Engineer: A phenylalanine on a helix of the target, the Costars family protein ABRACL from Xenopus laevis, meets both chains of our antibody Fv.

The target sequence is: MNVDHEVNLLVGEIRRLGSKGNDGKFSVKFGVLFSDDKCANLFEALVGTLKAAKKRKIITYQGELLLQGVHDNVDIVLLQD

The starting Fv is: VH: QVQLVQSGAEVKKPGSSVKVSCKASGYTFNKLIFSWVRQAPGQGLEWMGRIVPILDLTNYAQKFQGRVTITADKSTSTAYMELSSLRSEDTAVYYCARADITDRGRLILAYWGQGTTVTVSS VL: QSVLTQPPSASGTPGQRVTISCSGSSSNIGGNFVNWYQQLPGTAPKLLIYDNKKRPRGVPDRFSGSKSGTSASLAISGLQSEDEADYYCAAYDSSLNAEVFGGGIKLTVL

Predicted complex (target, then binder):
């Protein structure tokens, strides 16, 4: 698994599944990424990829834990563009 | 090696309650996440609910809402399931399962106890 | 009635490949990941497959899982007598906010 490759794919999926907010940044709910069939096939460890992208300041989201059924409404915000 | 040891079999009368315990061992530090699943004789698995103590959250299947209470004691690594207003249809084997959180963010029932037989008869 | 639908039984002979199906809806399999549990006679269930296709340590690679739309499949290649068991699919259902199981399928090895 190549983390750099998965982080690049994640940027594209946030743009595909998300929407642009008033601040001009794309965002998507965690639950939307989790449930999407394409994302399920692209990301072996979705939360691991999200944590890596956050550490690299490519995305941001509130908190440290992302658990399906609890954090579905947490916004994953793209910090590029 | 994780082991889940449940309390022993119980025979109950209709209208009473039962409380089943599930002790986890084999860890010195652990996040406690427990689910309860039952299986009536000759029937399939039926999810009852879960507790995620670190988030202060419980979640019950709608069928059991109002009759089931799931609790956990982190200091003893023990989960409890109490089912009230028992009736004959509640005769089943009751399993506890310790849930793990995957790298995807999903709860999975990775470790199961041996089961506790509860018989409800008059 | 169970939320997830499985045929009640299946059979095969040693060495054969058997596929076990599971059908759901958009609120469960369609939007969530499928786990599979094996229950040998007289024992507690055991996690066999998680997140549609991943195997826990100790599960042979002859067990494989897949998902398409609102359906999932468990395939067992090189069928062995010890594979005789009940098999349950499971998924989170977002509309019920609950884990849901299939009714289970009894696999007989002849």

Analyst: Every structure and outcome we discuss is a computed prediction, plausible but unconfirmed by measurement. With each chain numbered sequentially, that residue is target Phe34, and it touches heavy Arg104, heavy Arg106 and light Phe33. The heavy CDR3 loop also reaches two target loops, around Ala45 and Leu67.

Engineer: The starting design is the current lead. What happens with heavy Asp103Thr, heavy Arg106Ser and light Phe33Leu?

Analyst: Heavy Asp103 rests on target Ala45 and forms a backbone hydrogen bond with Val47. The other two touch target Phe34, with light Phe33 also reaching target Ala40. The modelled interface holds about level, so the lead stays. Heavy Thr103 adds a backbone bond to target Leu46 and heavy Ser106 keeps its contact, while target Ala40 passes from light position 33 to heavy Arg104. Gains and losses may cancel.

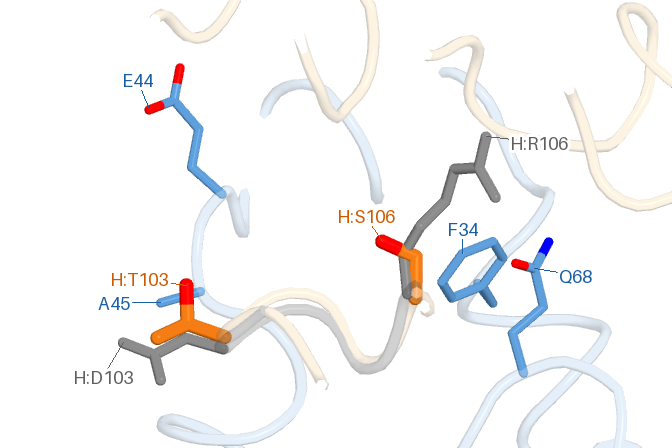
Heavy Asp103Thr and Arg106Ser are shown with old side chains in gray, new ones in orange, and target Phe34, Glu44, Ala45 and Gln68 in blue. The close-ups each come from a single predicted structure, whose polar contacts are dashed; the text follows the consensus of the predictions, so the two can differ.

Engineer: What about heavy Ile101Tyr with light Lys54Asn?

Analyst: Heavy Ile101 lies against target Leu67, and light Lys54 grazes target Glu44. The modelled interface deteriorates, leaving no reliable placement for the antibody. A tyrosine may be too bulky beside that leucine, but either mutation could be responsible.

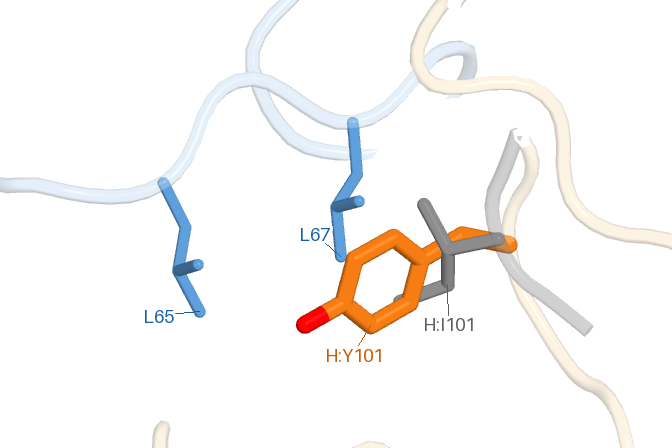
Heavy Ile101Tyr appears with target Leu65 and Leu67.

Engineer: And heavy Gly105Val with light Asn97Ser?

Analyst: Heavy Gly105 bonds backbone to backbone with target Gln68, while light Asn97 just brushes target Gly69. This pair makes the modelled interface deteriorate, and its geometry becomes uncertain. Glycine allows close approaches and backbone angles that branched valine resists, which may matter here.

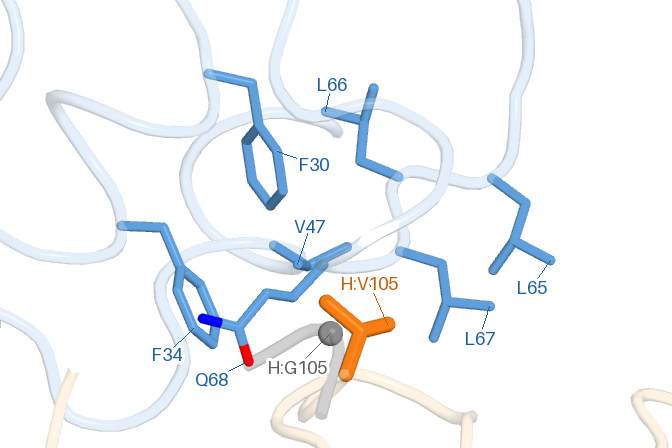
Heavy Gly105Val is drawn among target residues including Phe34, Val47, Leu67 and Gln68.

Engineer: How do light Asn32Leu and Lys54Asn fare?

Analyst: Light Asn32 hydrogen-bonds to target Gln68, and the lysine has its faint contact with target Glu44. The modelled interface deteriorates, with no dependable arrangement. Leucine's side chain cannot hydrogen-bond, a possible cause, although light Lys54Asn is now common to two setbacks.

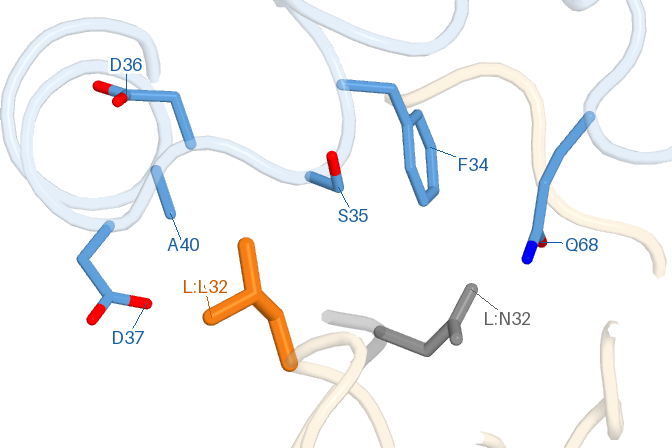
Light Asn32Leu is shown with target residues including Phe34, Ser35 and Gln68.

Engineer: Suppose heavy Asp103Gly accompanies heavy Gly105Val.

Analyst: The original residues make backbone bonds to target Val47 and Gln68, respectively. Here the modelled interface deteriorates, and no new contacts can be trusted. Glycine may loosen one part of the loop while valine crowds another.

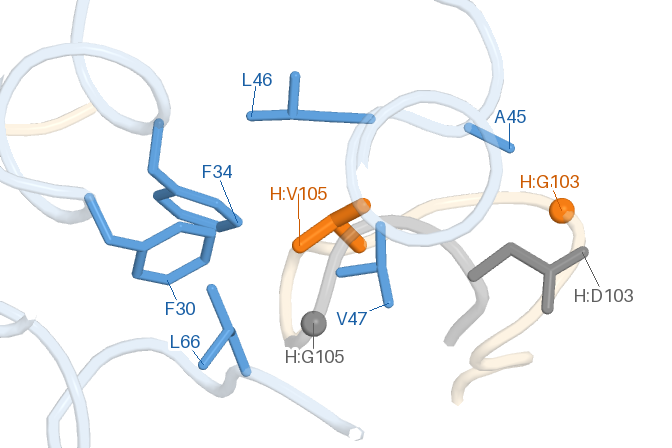
Heavy Gly105Val and Asp103Gly appear with target residues including Phe34, Ala45 and Val47.

Engineer: This round pairs heavy Asp103Leu with light Gly31Asn. What follows?

Analyst: The aspartate contacts target Ala45 and Val47, and the glycine skims target Ser35. The modelled interface deteriorates. Without a credible structure for the complex, the contacts offer no explanation.

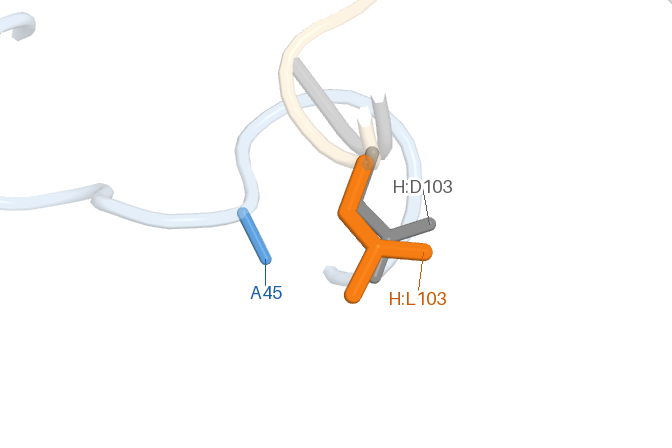
Heavy Asp103Leu is drawn beside target Ala45.

Engineer: What of heavy Gly105Met, heavy Leu107Trp and light Gly30Leu?

Analyst: In that order, the old residues bond to target Gln68, lean on Leu67 and lightly touch Asp37. With all three enlarged, the modelled interface deteriorates and the antibody finds no settled position. Crowding against the target's Leu67 loop is a reasonable guess.

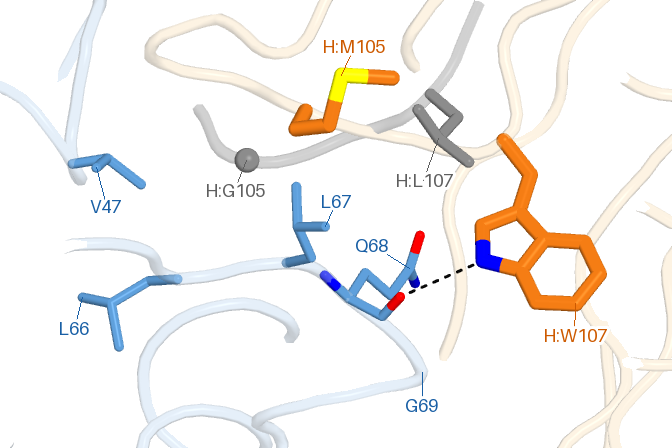
Heavy Gly105Met and Leu107Trp are shown with target Val47 and Leu66 through Gly69.

Engineer: And heavy Arg104Tyr with heavy Arg106Ser?

Analyst: Both arginines touch target Phe34, and heavy Arg104 also bonds to the backbone of target Phe43. The modelled interface improves, making this the current lead. Heavy Tyr104 nestles among target Phe34, Ala40, Phe43, Ala45 and Leu46, and hydrogen-bonds to the backbone of Cys39 and Ala40. Heavy Ser106 keeps target Phe34, though light Phe33 loses it. A ring tipped with a hydroxyl seems suited to this nonpolar pocket edged with backbone groups, but the serine may contribute too.

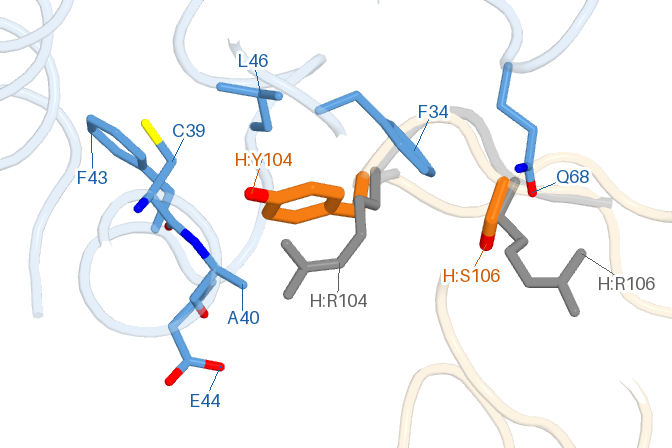
Heavy Arg104Tyr and Arg106Ser appear with target residues including Phe34, Cys39, Ala40, Phe43 and Leu46.

Engineer: From that lead, what do heavy Leu107Ile and Leu109Met do?

Analyst: Heavy Leu107 sits against target Leu67, while heavy Leu109 has no consistent target contact. The modelled interface deteriorates, so neither is kept. Heavy Ile107 retains its contact and adds a backbone bond to target Gln68, but heavy Tyr104 loses target Ala45. A small shift of the loop might cost more than the bond provides.

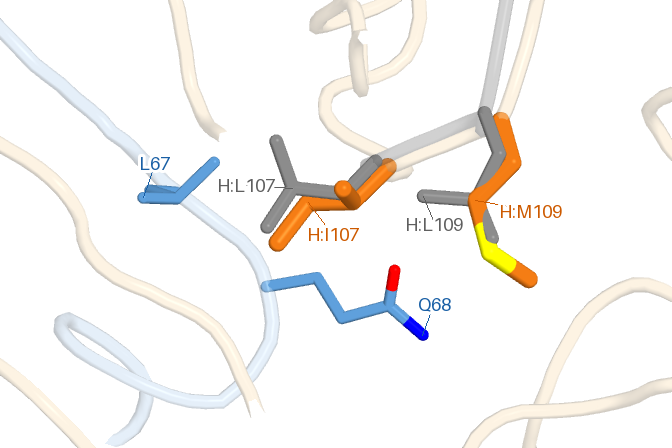
Heavy Leu107Ile and Leu109Met are drawn with target Leu67 and Gln68.

Engineer: How about heavy Asp103Thr with heavy Tyr104Arg?

Analyst: In this lead the aspartate touches target Ala45 and pairs with the backbone of Val47 and Gly48, while the tyrosine fills its pocket. The modelled interface deteriorates sharply, with no trustworthy placement. Losing the ring's packing probably contributes.

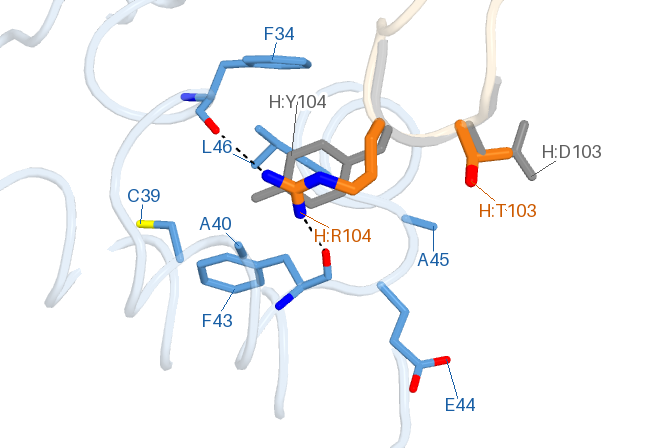
Heavy Tyr104Arg and Asp103Thr are shown with target residues including Phe34, Phe43 and Ala45.

Engineer: And if heavy Tyr104Arg comes with heavy Leu107Ile?

Analyst: Those replace the residues in the pocket and on target Leu67. Again the modelled interface deteriorates badly, and the arrangement is unresolved. The shared mutation suggests that flexible, charged arginine substitutes poorly for tyrosine in this version of the loop.

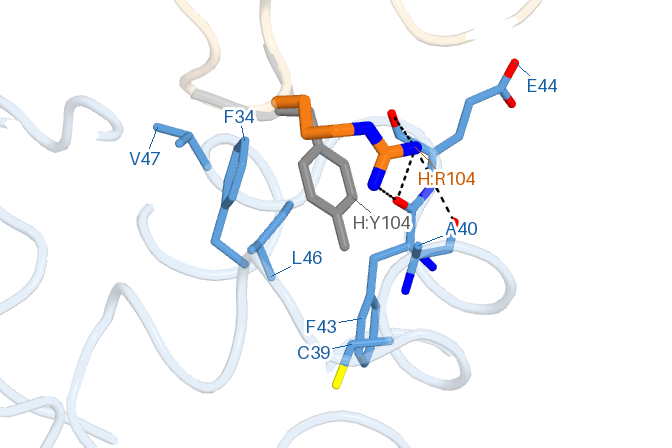
Heavy Tyr104Arg appears with target residues including Phe34, Ala40, Phe43 and Leu46.

Engineer: What about heavy Tyr104Arg, Ser106Arg and Leu107Val together?

Analyst: The outgoing residues contact the pocket, target Phe34 and target Leu67, respectively. The modelled interface comes out about even, and the lead stands. Heavy Arg104 forms a salt bridge with target Glu44, heavy Arg106 touches target Phe34, and heavy Val107 holds target Leu67 while adding a backbone bond to Gln68. Heavy Ile33 and Val52 take over from heavy Ile101 on target Leu67. Apparently, rearranged contacts can offset losing the tyrosine when its neighbours change too.

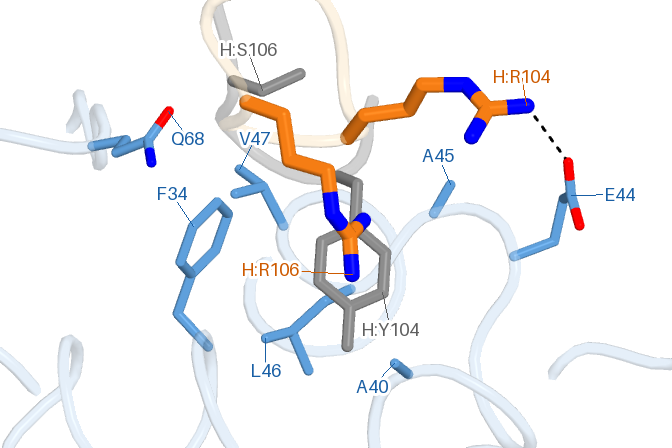
Heavy Tyr104Arg and Ser106Arg are drawn with target residues including Phe34, Glu44 and Gln68.

Engineer: How does heavy Gly105Asn with light Gly31Leu turn out?

Analyst: The heavy glycine bonds to target Gln68, and the light one grazes target Phe34 and Ser35. The modelled interface deteriorates severely, leaving no reliable contacts. Valine, methionine and asparagine at heavy 105 all accompany setbacks, suggesting little room for a side chain, although none appears alone.

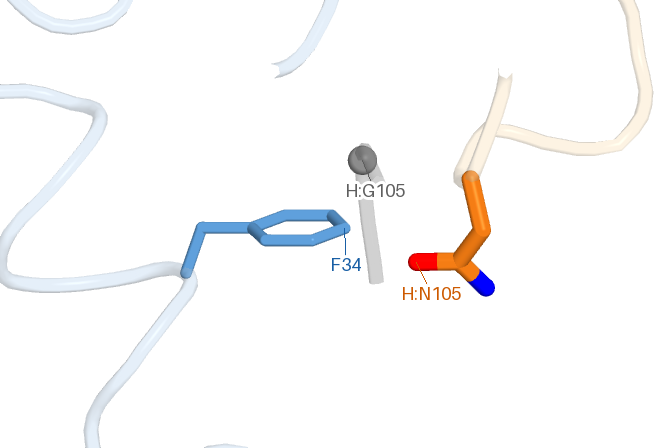
Heavy Gly105Asn is shown near target Phe34, with the old binder laid onto the new pose.

Engineer: Take heavy Asp103Thr, heavy Tyr104Arg and light Asn32Gly. What happens?

Analyst: The heavy pair holds the pocket and the target backbone at Val47 and Gly48, while light Asn32 bonds to target Gln68. The modelled interface deteriorates. Heavy Thr103 preserves the backbone bonds, heavy Arg104 lies against target Phe34 and Glu44, and light Lys53 gains a salt bridge to that glutamate. Light Gly32 loses the hydrogen bond. The new polar contacts seem insufficient to replace that bond and the ring's packing.

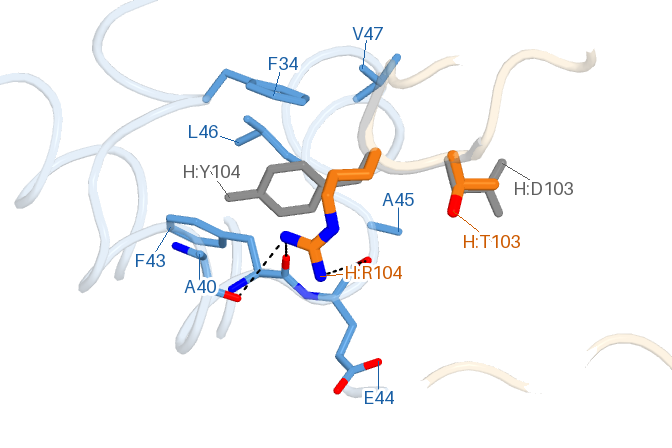
Heavy Tyr104Arg and Asp103Thr appear with target residues including Phe34, Glu44, Ala45 and Val47.

Engineer: And heavy Lys31Leu with light Lys54Arg?

Analyst: Heavy Lys31 has no stable target partner, and light Lys54 bonds to the backbone of target Glu44. Overall the modelled interface is little changed, so the lead remains. Heavy Leu31 reaches target Leu65, and light Arg54 keeps the bond while adding packing. Heavy Tyr104 slips off target Ala45, perhaps offsetting those gains.

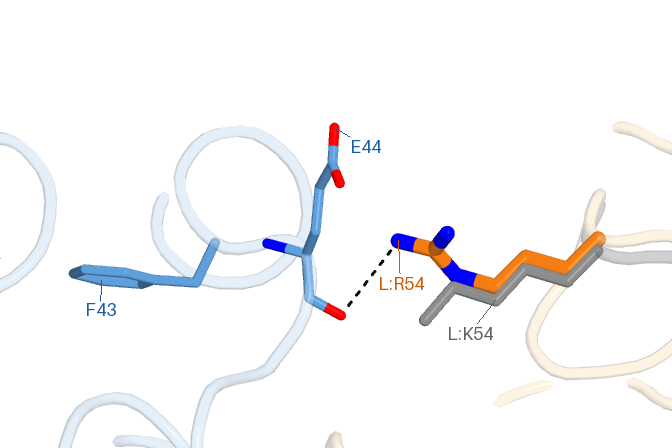
Light Lys54Arg is drawn beside target Phe43 and Glu44.

Engineer: What comes of heavy Leu55Tyr with heavy Asp103Thr?

Analyst: The leucine rests on target Leu65, and the aspartate contacts target Ala45, Val47 and Gly48. In this round the modelled interface deteriorates. Heavy Tyr55 additionally reaches target His71, but the bond to target Gly48 disappears, as do packing contacts on target Ala45, Leu67 and Val70. The substitutions may unseat neighbouring residues.

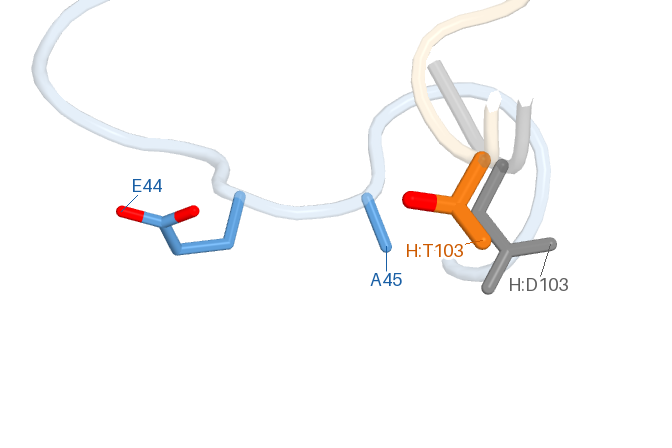
Heavy Asp103Thr is shown with target Glu44 and Ala45.

Engineer: How about heavy Val52Ile, heavy Leu107Ile and light Gly31Arg?

Analyst: The valine makes no lasting contact, the leucine meets target Leu67, and the glycine brushes target Phe34 and Ser35. The modelled interface improves, and all three mutations enter the current lead. Heavy Ile52 just reaches target Leu67 and Val70. Heavy Ile107 keeps its packing and adds a backbone bond to target Gln68, while light Arg31 makes one to target Ser35. Since heavy Ile107 also appears in setbacks, the benefit probably depends on its companions.

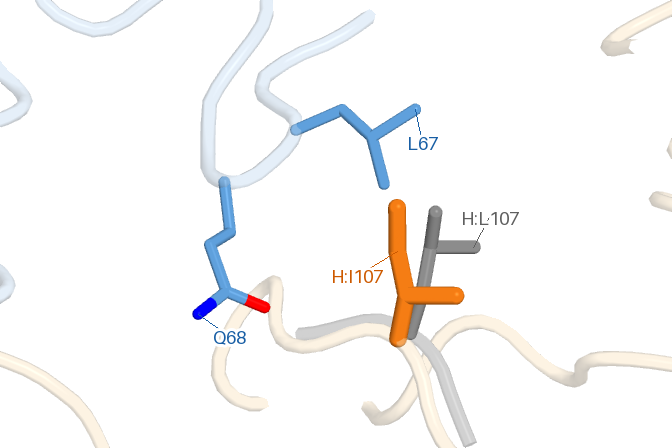
Heavy Leu107Ile appears beside target Leu67 and Gln68.

Engineer: What do light Asn32Gln and Lys54Tyr do to that lead?

Analyst: The old residues hydrogen-bond to target Gln68 and the backbone of Glu44, respectively. The modelled interface deteriorates, and both mutations are dropped. Light Gln32 keeps its bond, but light Tyr54 trades its bond for packing. Heavy Leu55 and Ile107 lose their hold on target Leu65 and Leu67, so changes in the light chain may be displacing the heavy chain.

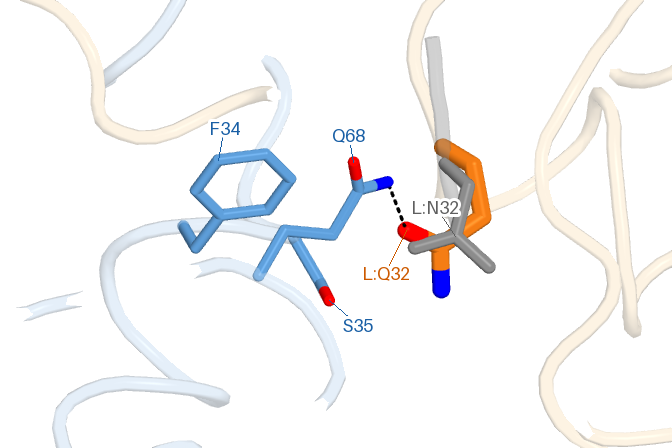
Light Asn32Gln is drawn with target Phe34, Ser35 and Gln68.

Engineer: And heavy Ala99Asp with heavy Leu109Met?

Analyst: Neither original residue consistently touches the target. The modelled interface improves, and the pair joins the current lead. The new residues make no regular target contact either, and light Tyr92 loses its packing against target Gln68, so the contacts do not explain the gain. An effect on the shape of heavy CDR3 is conceivable.

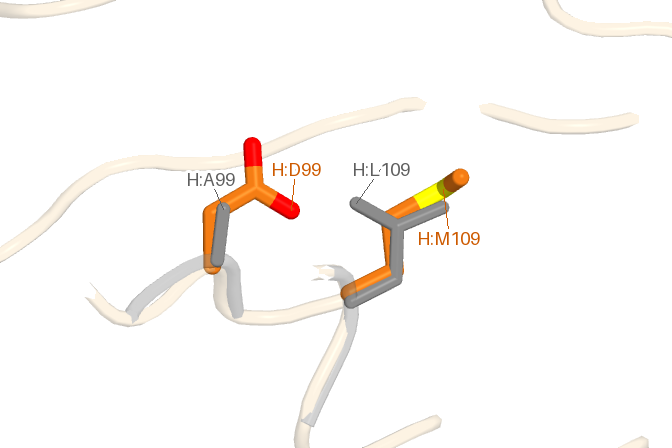
Heavy Ala99Asp and Leu109Met are shown with no target residue close enough to draw.

Engineer: Which design is best overall?

Analyst: That lead, whose modelled interface improves greatly on the start and is predicted with confidence. It carries heavy Val52Ile, Ala99Asp, Arg104Tyr, Arg106Ser, Leu107Ile and Leu109Met, plus light Gly31Arg.

Its sequence is: VH: QVQLVQSGAEVKKPGSSVKVSCKASGYTFNKLIFSWVRQAPGQGLEWMGRIIPILDLTNYAQKFQGRVTITADKSTSTAYMELSSLRSEDTAVYYCARDDITDYGSIIMAYWGQGTTVTVSS VL: QSVLTQPPSASGTPGQRVTISCSGSSSNIGRNFVNWYQQLPGTAPKLLIYDNKKRPRGVPDRFSGSKSGTSASLAISGLQSEDEADYYCAAYDSSLNAEVFGGGIKLTVL

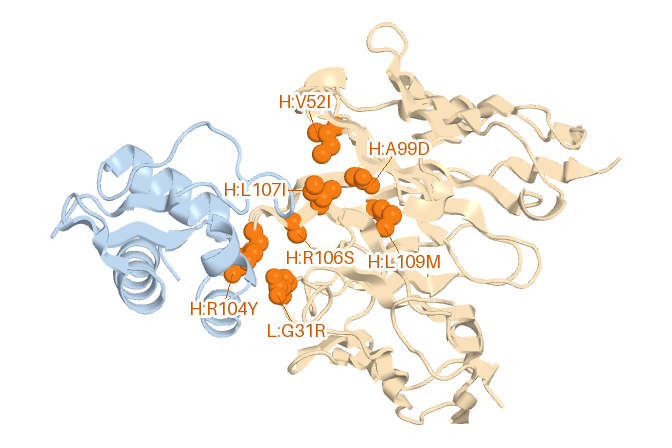
The whole final complex shows the target in pale blue and the binder in pale orange, with side chains that differ from the start as orange spheres.

Engineer: So what does this target want from a binder?

Analyst: The predictions favor a heavy CDR3 that combines nonpolar packing with backbone hydrogen bonds. They favor tyrosine at heavy 104, in the pocket by target Phe34, with serine at heavy 106. Heavy Asp103 pairs with the backbone of target Val47 and Gly48, and heavy Gly105 with that of target Gln68. Medium aliphatic side chains at heavy 55, 57, 101 and 107 cover target Leu65, Leu67 and Val70. Light Arg31, Asn32 and Lys54 supply hydrogen bonds to target Ser35, Gln68 and Glu44, and heavy Asp99 with Met109 is favored without direct contact.

Because the mutations come in groups, the cautions are inferences. The predictions argue against any side chain at heavy 105, large aromatics at heavy 55, 101 or 107, and giving up the light chain's hydrogen bonds or heavy Tyr104 without compensating contacts.